Editing a nanobody against the urease accessory protein UreG

The starting design was a nanobody of 114 residues, modelled with its three binding loops against a helix and the neighbouring strand and loop residues of UreG from Ligilactobacillus. None of the binders described here was made or tested; their structures and binding effects are all predictions.

The target sequence, possibly one domain of the protein, was: MTKTKTLTLGICGPKDVGKTLLIKRVTEILAHRYTIATLTNGVFTVEKINYVPPTTLEDMDLVDELNLLHLSGKIDLILVERPELQPAKIKTDAVIYLLDASTKSPRLPNLRGLILLNKIDLATYHRIDLATLQAQVAADQDQAEVLLTDLKDNQGLQNIVCWIEKNLENL

The starting binder was: QVQLVESGGGLVQAEGSLRLSCLVSGDGLFKVLLGWYRQAPGKQREFVARINSGGKTTYADSVRGRFTISKDNSKKTLYLQMGSLQPEDTAVYYCRLGVLGLYWGQGTQVTVSS

Here is the predicted structure of the unmutated complex.
């Protein structure tokens, strides 16, 4: 069996921070070049593959399906939407962690991936010093980049897409 | 290359039994989610049963208690033991890897006469 390497990214963060919107935007841009699978609430979606009506998968069923996607050689990118900082039972290559820049941010442990300070339009309205916030978040990170974004207006989106493409090329 | 080959279908009288087999070829593919689906003429394909790598089974309500899914890792073969068959079970039965339709077999016809 010939395998193509698959990049698996966790799309993580609190409720309503923009995870679903990020997945939509990334898919809109990259799906014409790459086959993308998305896992949300235990349901996989793949635009280019016919499937039987969705079944919510849990535990080992979910892990088995992820393994099949990797072994198939047919999937380039898997986006896993999760609320926690790191998915507990799902091995990811990196995480894109989203925070709301307009609210008080928790301290994050060292991450492999990206940290997005989203909703900078709202943060600016509340007079938050974005440069100081960005520097504070970045100080805790050895590797992760910290980006300022407003995903509703696609601000910062090109940087996220370029980062994803770089990781796809480095597989 | 991945291949799924179903066998064991046929004609059976109501209340009868059949055992379907599916040979799965391909390295590592027998250690994923495996399942049976069926399609009656003029209907959409429907889920019948699945078994995961840990041996946990899940069944459609319409077959629970009558059908048993199992597998033999050494033979790379997935089974569906069908008992108490009724005319409503008449369909082409397919084995499949996963739930996304990436791989499925050619199907085997099961016909249950009254």

Residues are numbered sequentially along each chain, not by an antibody scheme. The target helix offered two kinds of surface: the acidic D61, D64 and E65, and the hydrophobic L68, L69 and L71. The binder's CDR2 met D61 and D64 through R50, N52 and S53. CDR1 rested on D61, L68 and L71, while CDR3 spread across E65 and the leucines and reached the target's F44 and V46. Every edit below was made in the binder.

Step 1 combined L33->F and R50->Q. L33 had packed against the target's D61, and R50 had formed a salt bridge with it. With this variant, binding was expected to decrease sharply relative to the running best, then the starting design. No reliable pose emerged. Glutamine cannot replace arginine's charge, and phenylalanine may have crowded the same spot, but the two effects could not be separated.

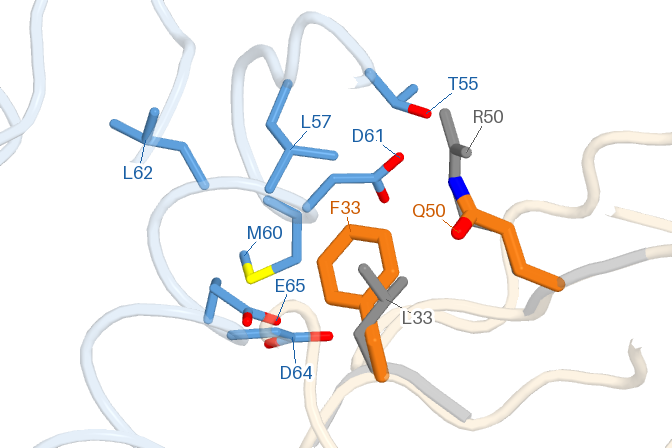
L33->F and R50->Q laid onto the earlier pose near the target's D61, D64 and E65, with old side chains gray, new ones orange and target residues blue. In every panel, a dashed line is a polar contact in that particular model; the text counts only contacts that most of the models share.

In step 2 the binder was changed by G54->L and L102->T. G54 had only grazed the target's M60, and L102 had rested on I49. What followed for predicted binding was a large impairment, with no dependable placement on the target. Glycine permits turns that other residues strain to adopt, so losing it may have distorted CDR2, though the smaller side chain at 102 could also have mattered.

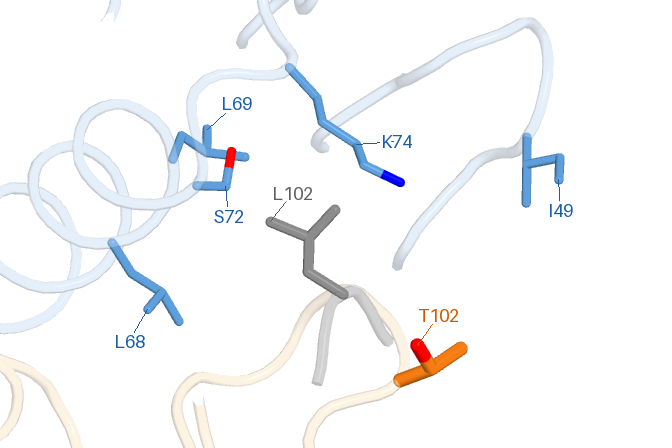
L102->T with the target's I49, L68, L69, S72 and K74.

Step 3 looked at R50->F alone, replacing the salt-bridge partner of the target's D61. The prediction was much weaker binding, and the complex had no convincing pose. This single edit isolated position 50. The likely reason was that an aromatic ring offers a carboxylate neither positive charge nor a hydrogen-bond donor.

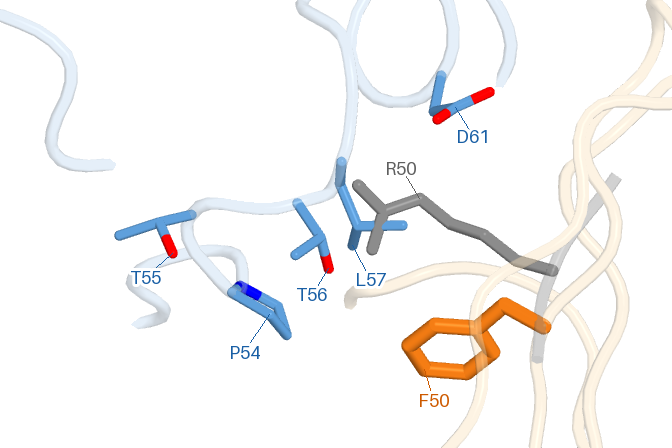
R50->F beside the target's T55, L57 and D61.

Step 4 paired N52->K with G54->I. N52 had hydrogen-bonded to the target's D61 and lain against M60, which G54 just brushed. Binding was expected to fall far below the running best, and the pose was unresolved. Lysine might seem suited to an acidic patch, but it may have been too long to replace asparagine's close hydrogen bond. Isoleucine in place of glycine was an equally plausible cause.

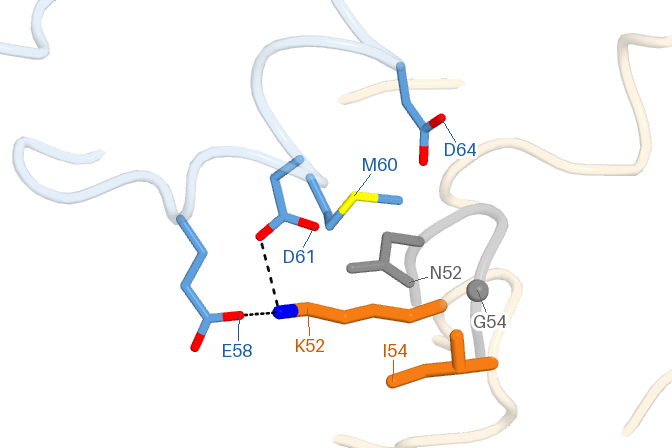
N52->K and G54->I near the target's E58, M60, D61 and D64.

Step 5 brought R50->Y and V99->Q. R50 had paired with the target's D61; V99 had touched L57 and E65, with a backbone hydrogen bond to the latter. The predicted result was a severe impairment, without a trustworthy pose. Given step 3, losing the arginine was probably explanation enough, so little could be learned about glutamine at 99.

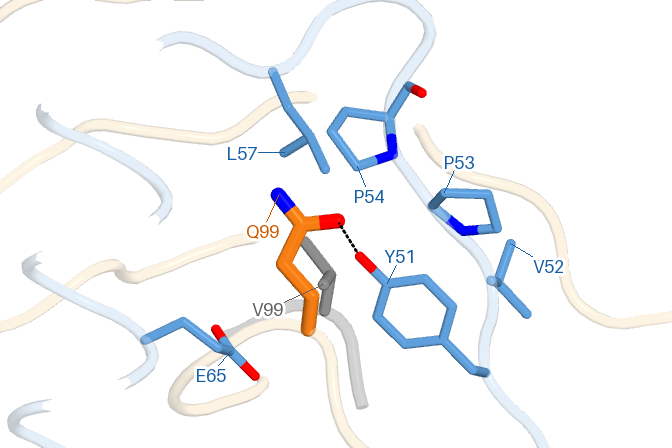
V99->Q among the target's Y51, P53, L57 and E65.

Step 6 looked at L29->I with G54->Y. L29 had leaned on the target's L71, and G54 had sat at the edge of M60. The prediction was reduced binding, a smaller drop than the earlier ones, though the pose remained uncertain. Every replacement of G54 had now accompanied a loss, which suggested that glycine suited this loop, but none had been tried alone.

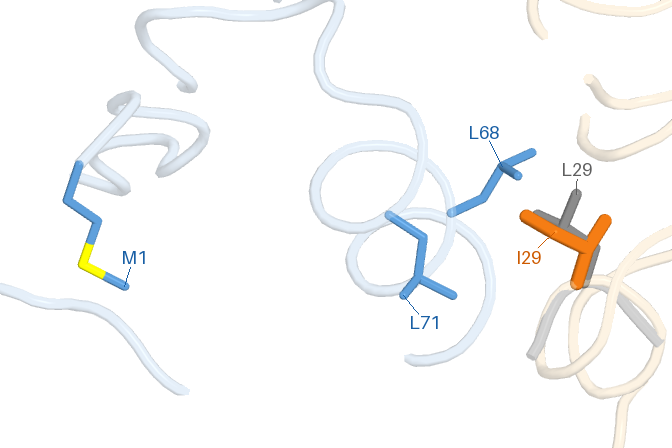
L29->I near the target's L68 and L71.

Step 7 made the single edit V99->I, at the residue touching the target's L57 and E65. Binding was expected to increase, and this variant became the running best. I99 kept the old contacts, including the backbone hydrogen bond, and also reached F44 and P53. The longer side chain probably filled this partly hydrophobic space better. Elsewhere, the binder's F47 met the target's P54 and T55, and R50 gained a hydrogen bond to T55. The binder's L102 left I49, and Y103 lost its K74 contact and its hydrogen bond to S72.

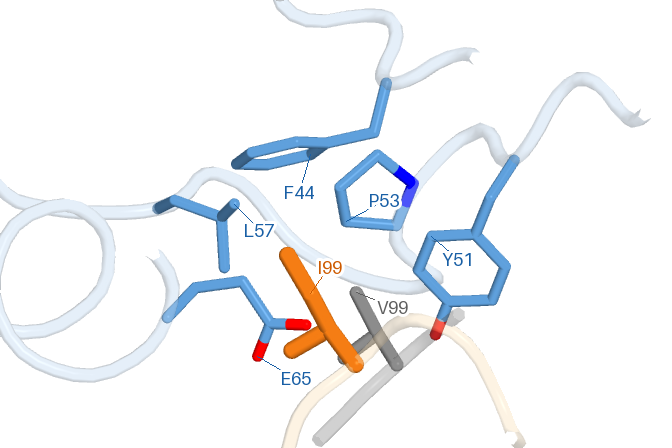
V99->I with the target's F44, P53, L57 and E65.

In step 8 the binder was changed by N52->T and L102->K. In the running best, N52 hydrogen-bonded to the target's E58 and D61 and touched M60, while L102 had no lasting contact. Predicted binding suffered a large impairment, and no clear pose was found. Threonine may have been too short to bridge both carboxylates, although an effect of the lysine could not be excluded.

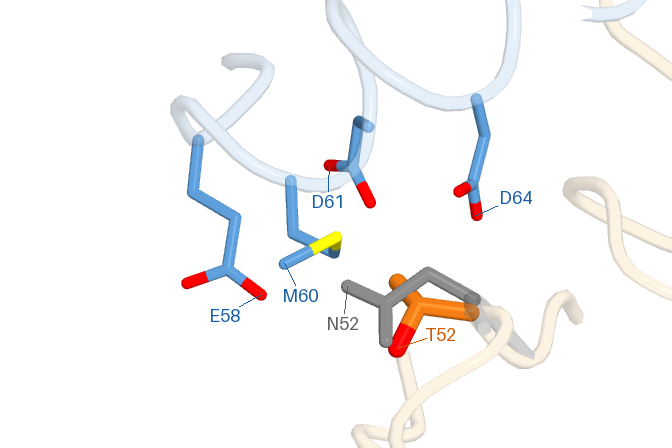
N52->T laid onto the earlier pose, with the target's E58, M60, D61 and D64.

Step 9 looked at V32->F with I99->V. V32 had packed against the target's L68, and I99 against F44, P53, L57 and E65. The prediction was greatly reduced binding, with no secure pose. The variant amounted to the starting design plus F32. Since that design had found a pose with V99, the ring was probably too bulky for the space beside L68.

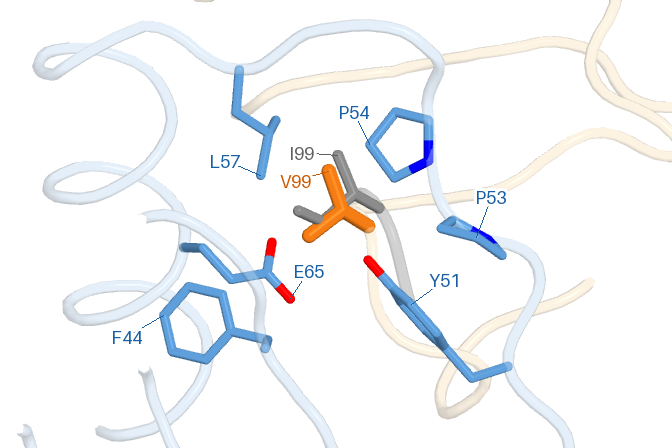
I99->V near the target's F44, P53, L57 and E65.

Step 10 joined S53->N and K56->N. S53 had hydrogen-bonded to the target's D64 through both backbone and side chain, and K56 had formed a salt bridge with E58. Binding was expected to decrease steeply, and the binder could not be placed reliably. One edit removed a charge and the other altered a short hydrogen-bonding group, so either could have loosened CDR2.

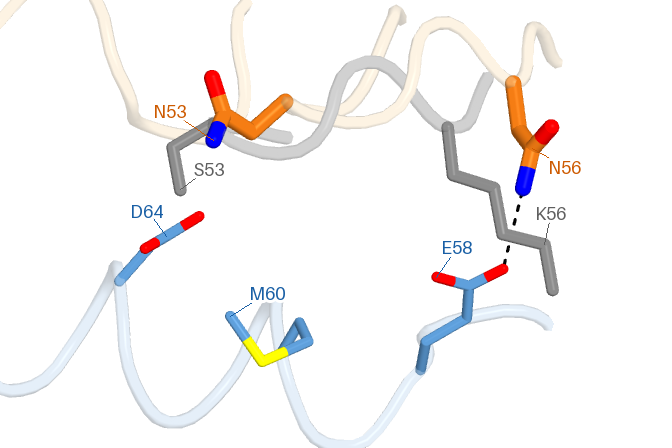
S53->N and K56->N with the target's E58, M60 and D64.

In step 11 the binder was changed by I99->E, at the residue lying against the target's F44, P53, L57 and E65. What followed for predicted binding was essentially no net effect, and I99 was retained. E99 touched P54 and E65 and kept the backbone hydrogen bond, but lost F44, P53 and L57. The binder's L33 gained contact with E65, L100 traded its contacts with E65 for a backbone bond to Y51, and N52 lost its bond to E58. The contacts did not readily explain why an acid was tolerated beside E65, but the position evidently did not demand a hydrophobic residue.

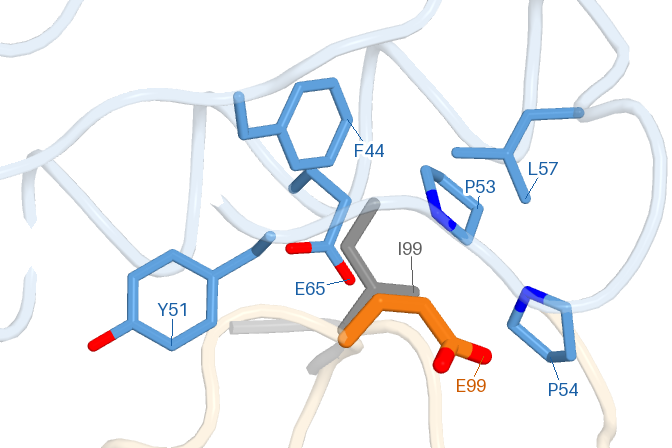
I99->E with the target's F44, P54, L57 and E65.

Step 12 looked at K31->R with I99->V. K31 had only skimmed the target's D64 and N67, while I99 made the contacts just described. The prediction was far weaker binding, without a credible pose. Returning to valine presumably gave up the gain of step 7, but the contacts did not explain why adding so conservative an edit at 31 should unsettle the whole complex.

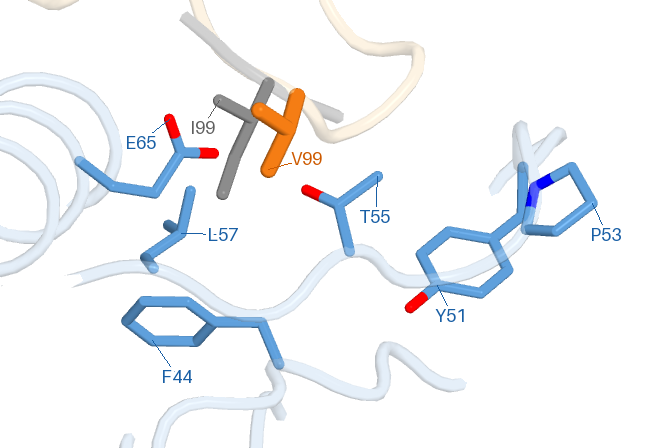
I99->V beside the target's F44, Y51, L57 and E65.

Step 13 combined L29->M and G101->L. L29 had rested on the target's L71, and G101 had made no steady contact. Binding was expected to increase relative to the running best, and both edits were carried forward. M29 touched L68 as well as L71, and L101 reached L69. The binder's L100 shifted from Y51 and E65 toward T45 and V46. Fuller coverage of the helix's leucines was the likely benefit, though neither edit could be credited alone.

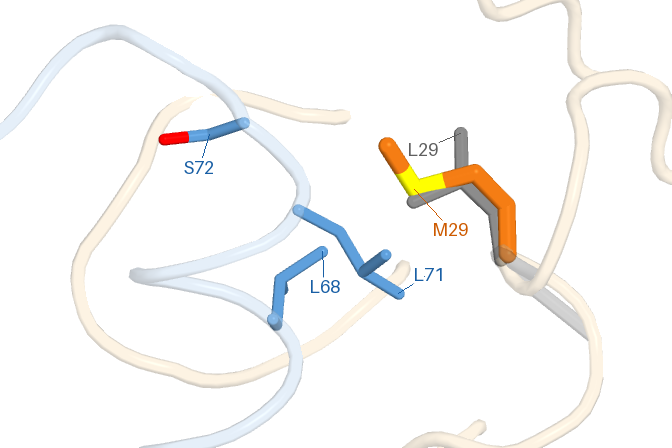
L29->M with the target's L68, L71 and S72.

In step 14 the binder was changed by D27->W and L100->T. D27 had scarcely reached the target's L71. L100 had packed against F44, T45, V46 and L69, with a backbone hydrogen bond to E65. Predicted binding was enhanced, making this the running best. W27 lay across L68, L71 and S72, while M29 lost its contacts there. T100 kept F44, V46 and the backbone bond, gave up T45 and L69, and added hydrogen bonds to Y51 through its backbone and to E65 through its side chain. The binder's L33 gained D64, and I99 lost P53. A broad ring plausibly suited the leucines better than a carboxylate, and a hydroxyl suited E65, but their shares were unknown.

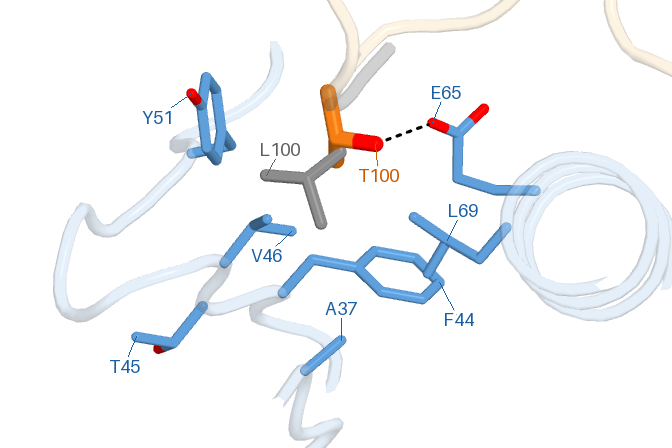
L100->T among the target's F44, V46, Y51, E65 and L69.

Step 15 looked at I99->V with T100->L. I99 had touched the target's F44, L57 and E65, and T100 had touched F44 and V46 and hydrogen-bonded to Y51 and E65. The prediction was reduced binding, so neither edit was kept. V99 met Y51 in place of L57, and L100 regained T45 and L69 but lost threonine's added hydrogen bonds. The binder's R50 picked up L57, and L33 lost D64. Since valine had already fared worse than isoleucine, this drop did not establish the value of T100 itself.

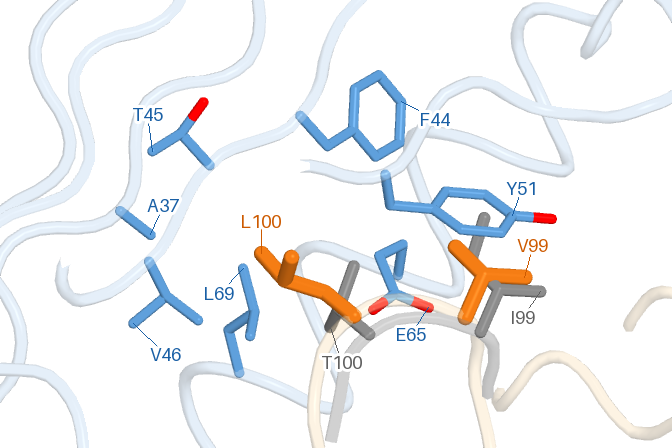
T100->L and I99->V with the target's F44, V46, Y51, E65 and L69.

The best design overall came from step 14 and carried D27->W, L29->M, V99->I, L100->T and G101->L. It had a confidently modelled interface and was predicted to bind far better than the start.

Its sequence was: QVQLVESGGGLVQAEGSLRLSCLVSGWGMFKVLLGWYRQAPGKQREFVARINSGGKTTYADSVRGRFTISKDNSKKTLYLQMGSLQPEDTAVYYCRLGITLLYWGQGTQVTVSS

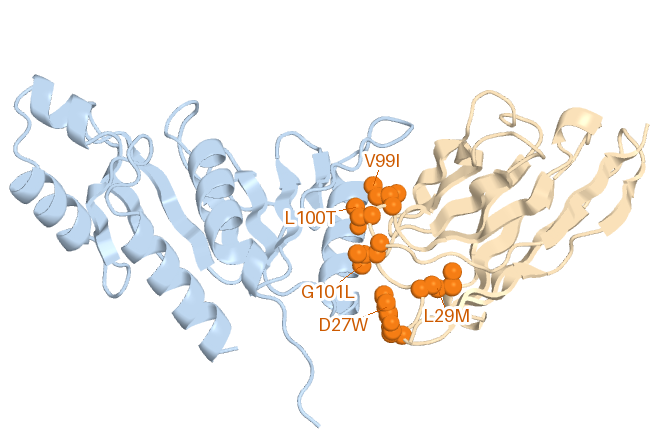
The whole final complex, with the target pale blue, the binder pale orange and side chains differing from the start as orange spheres.

On this target, the predictions favored keeping a polar CDR2 against the acidic patch: the binder's R50 and N52 at D61, S53 at D64, and K56 at E58. The evidence was firmest for arginine at 50. Over the target's L68, L69 and L71, they favored hydrophobic cover from W27 and L101, alongside L97, Y103 and a small V32. Near the target's F44 and E65, they favored isoleucine over valine at 99, although glutamate did about as well as isoleucine, and the best design had a hydrogen-bonding threonine at 100. They argued against removing the charge at 50 and, less certainly because those edits came in pairs, against bulk at 32 or 54 and substitutions at 31, 52, 53 or 56.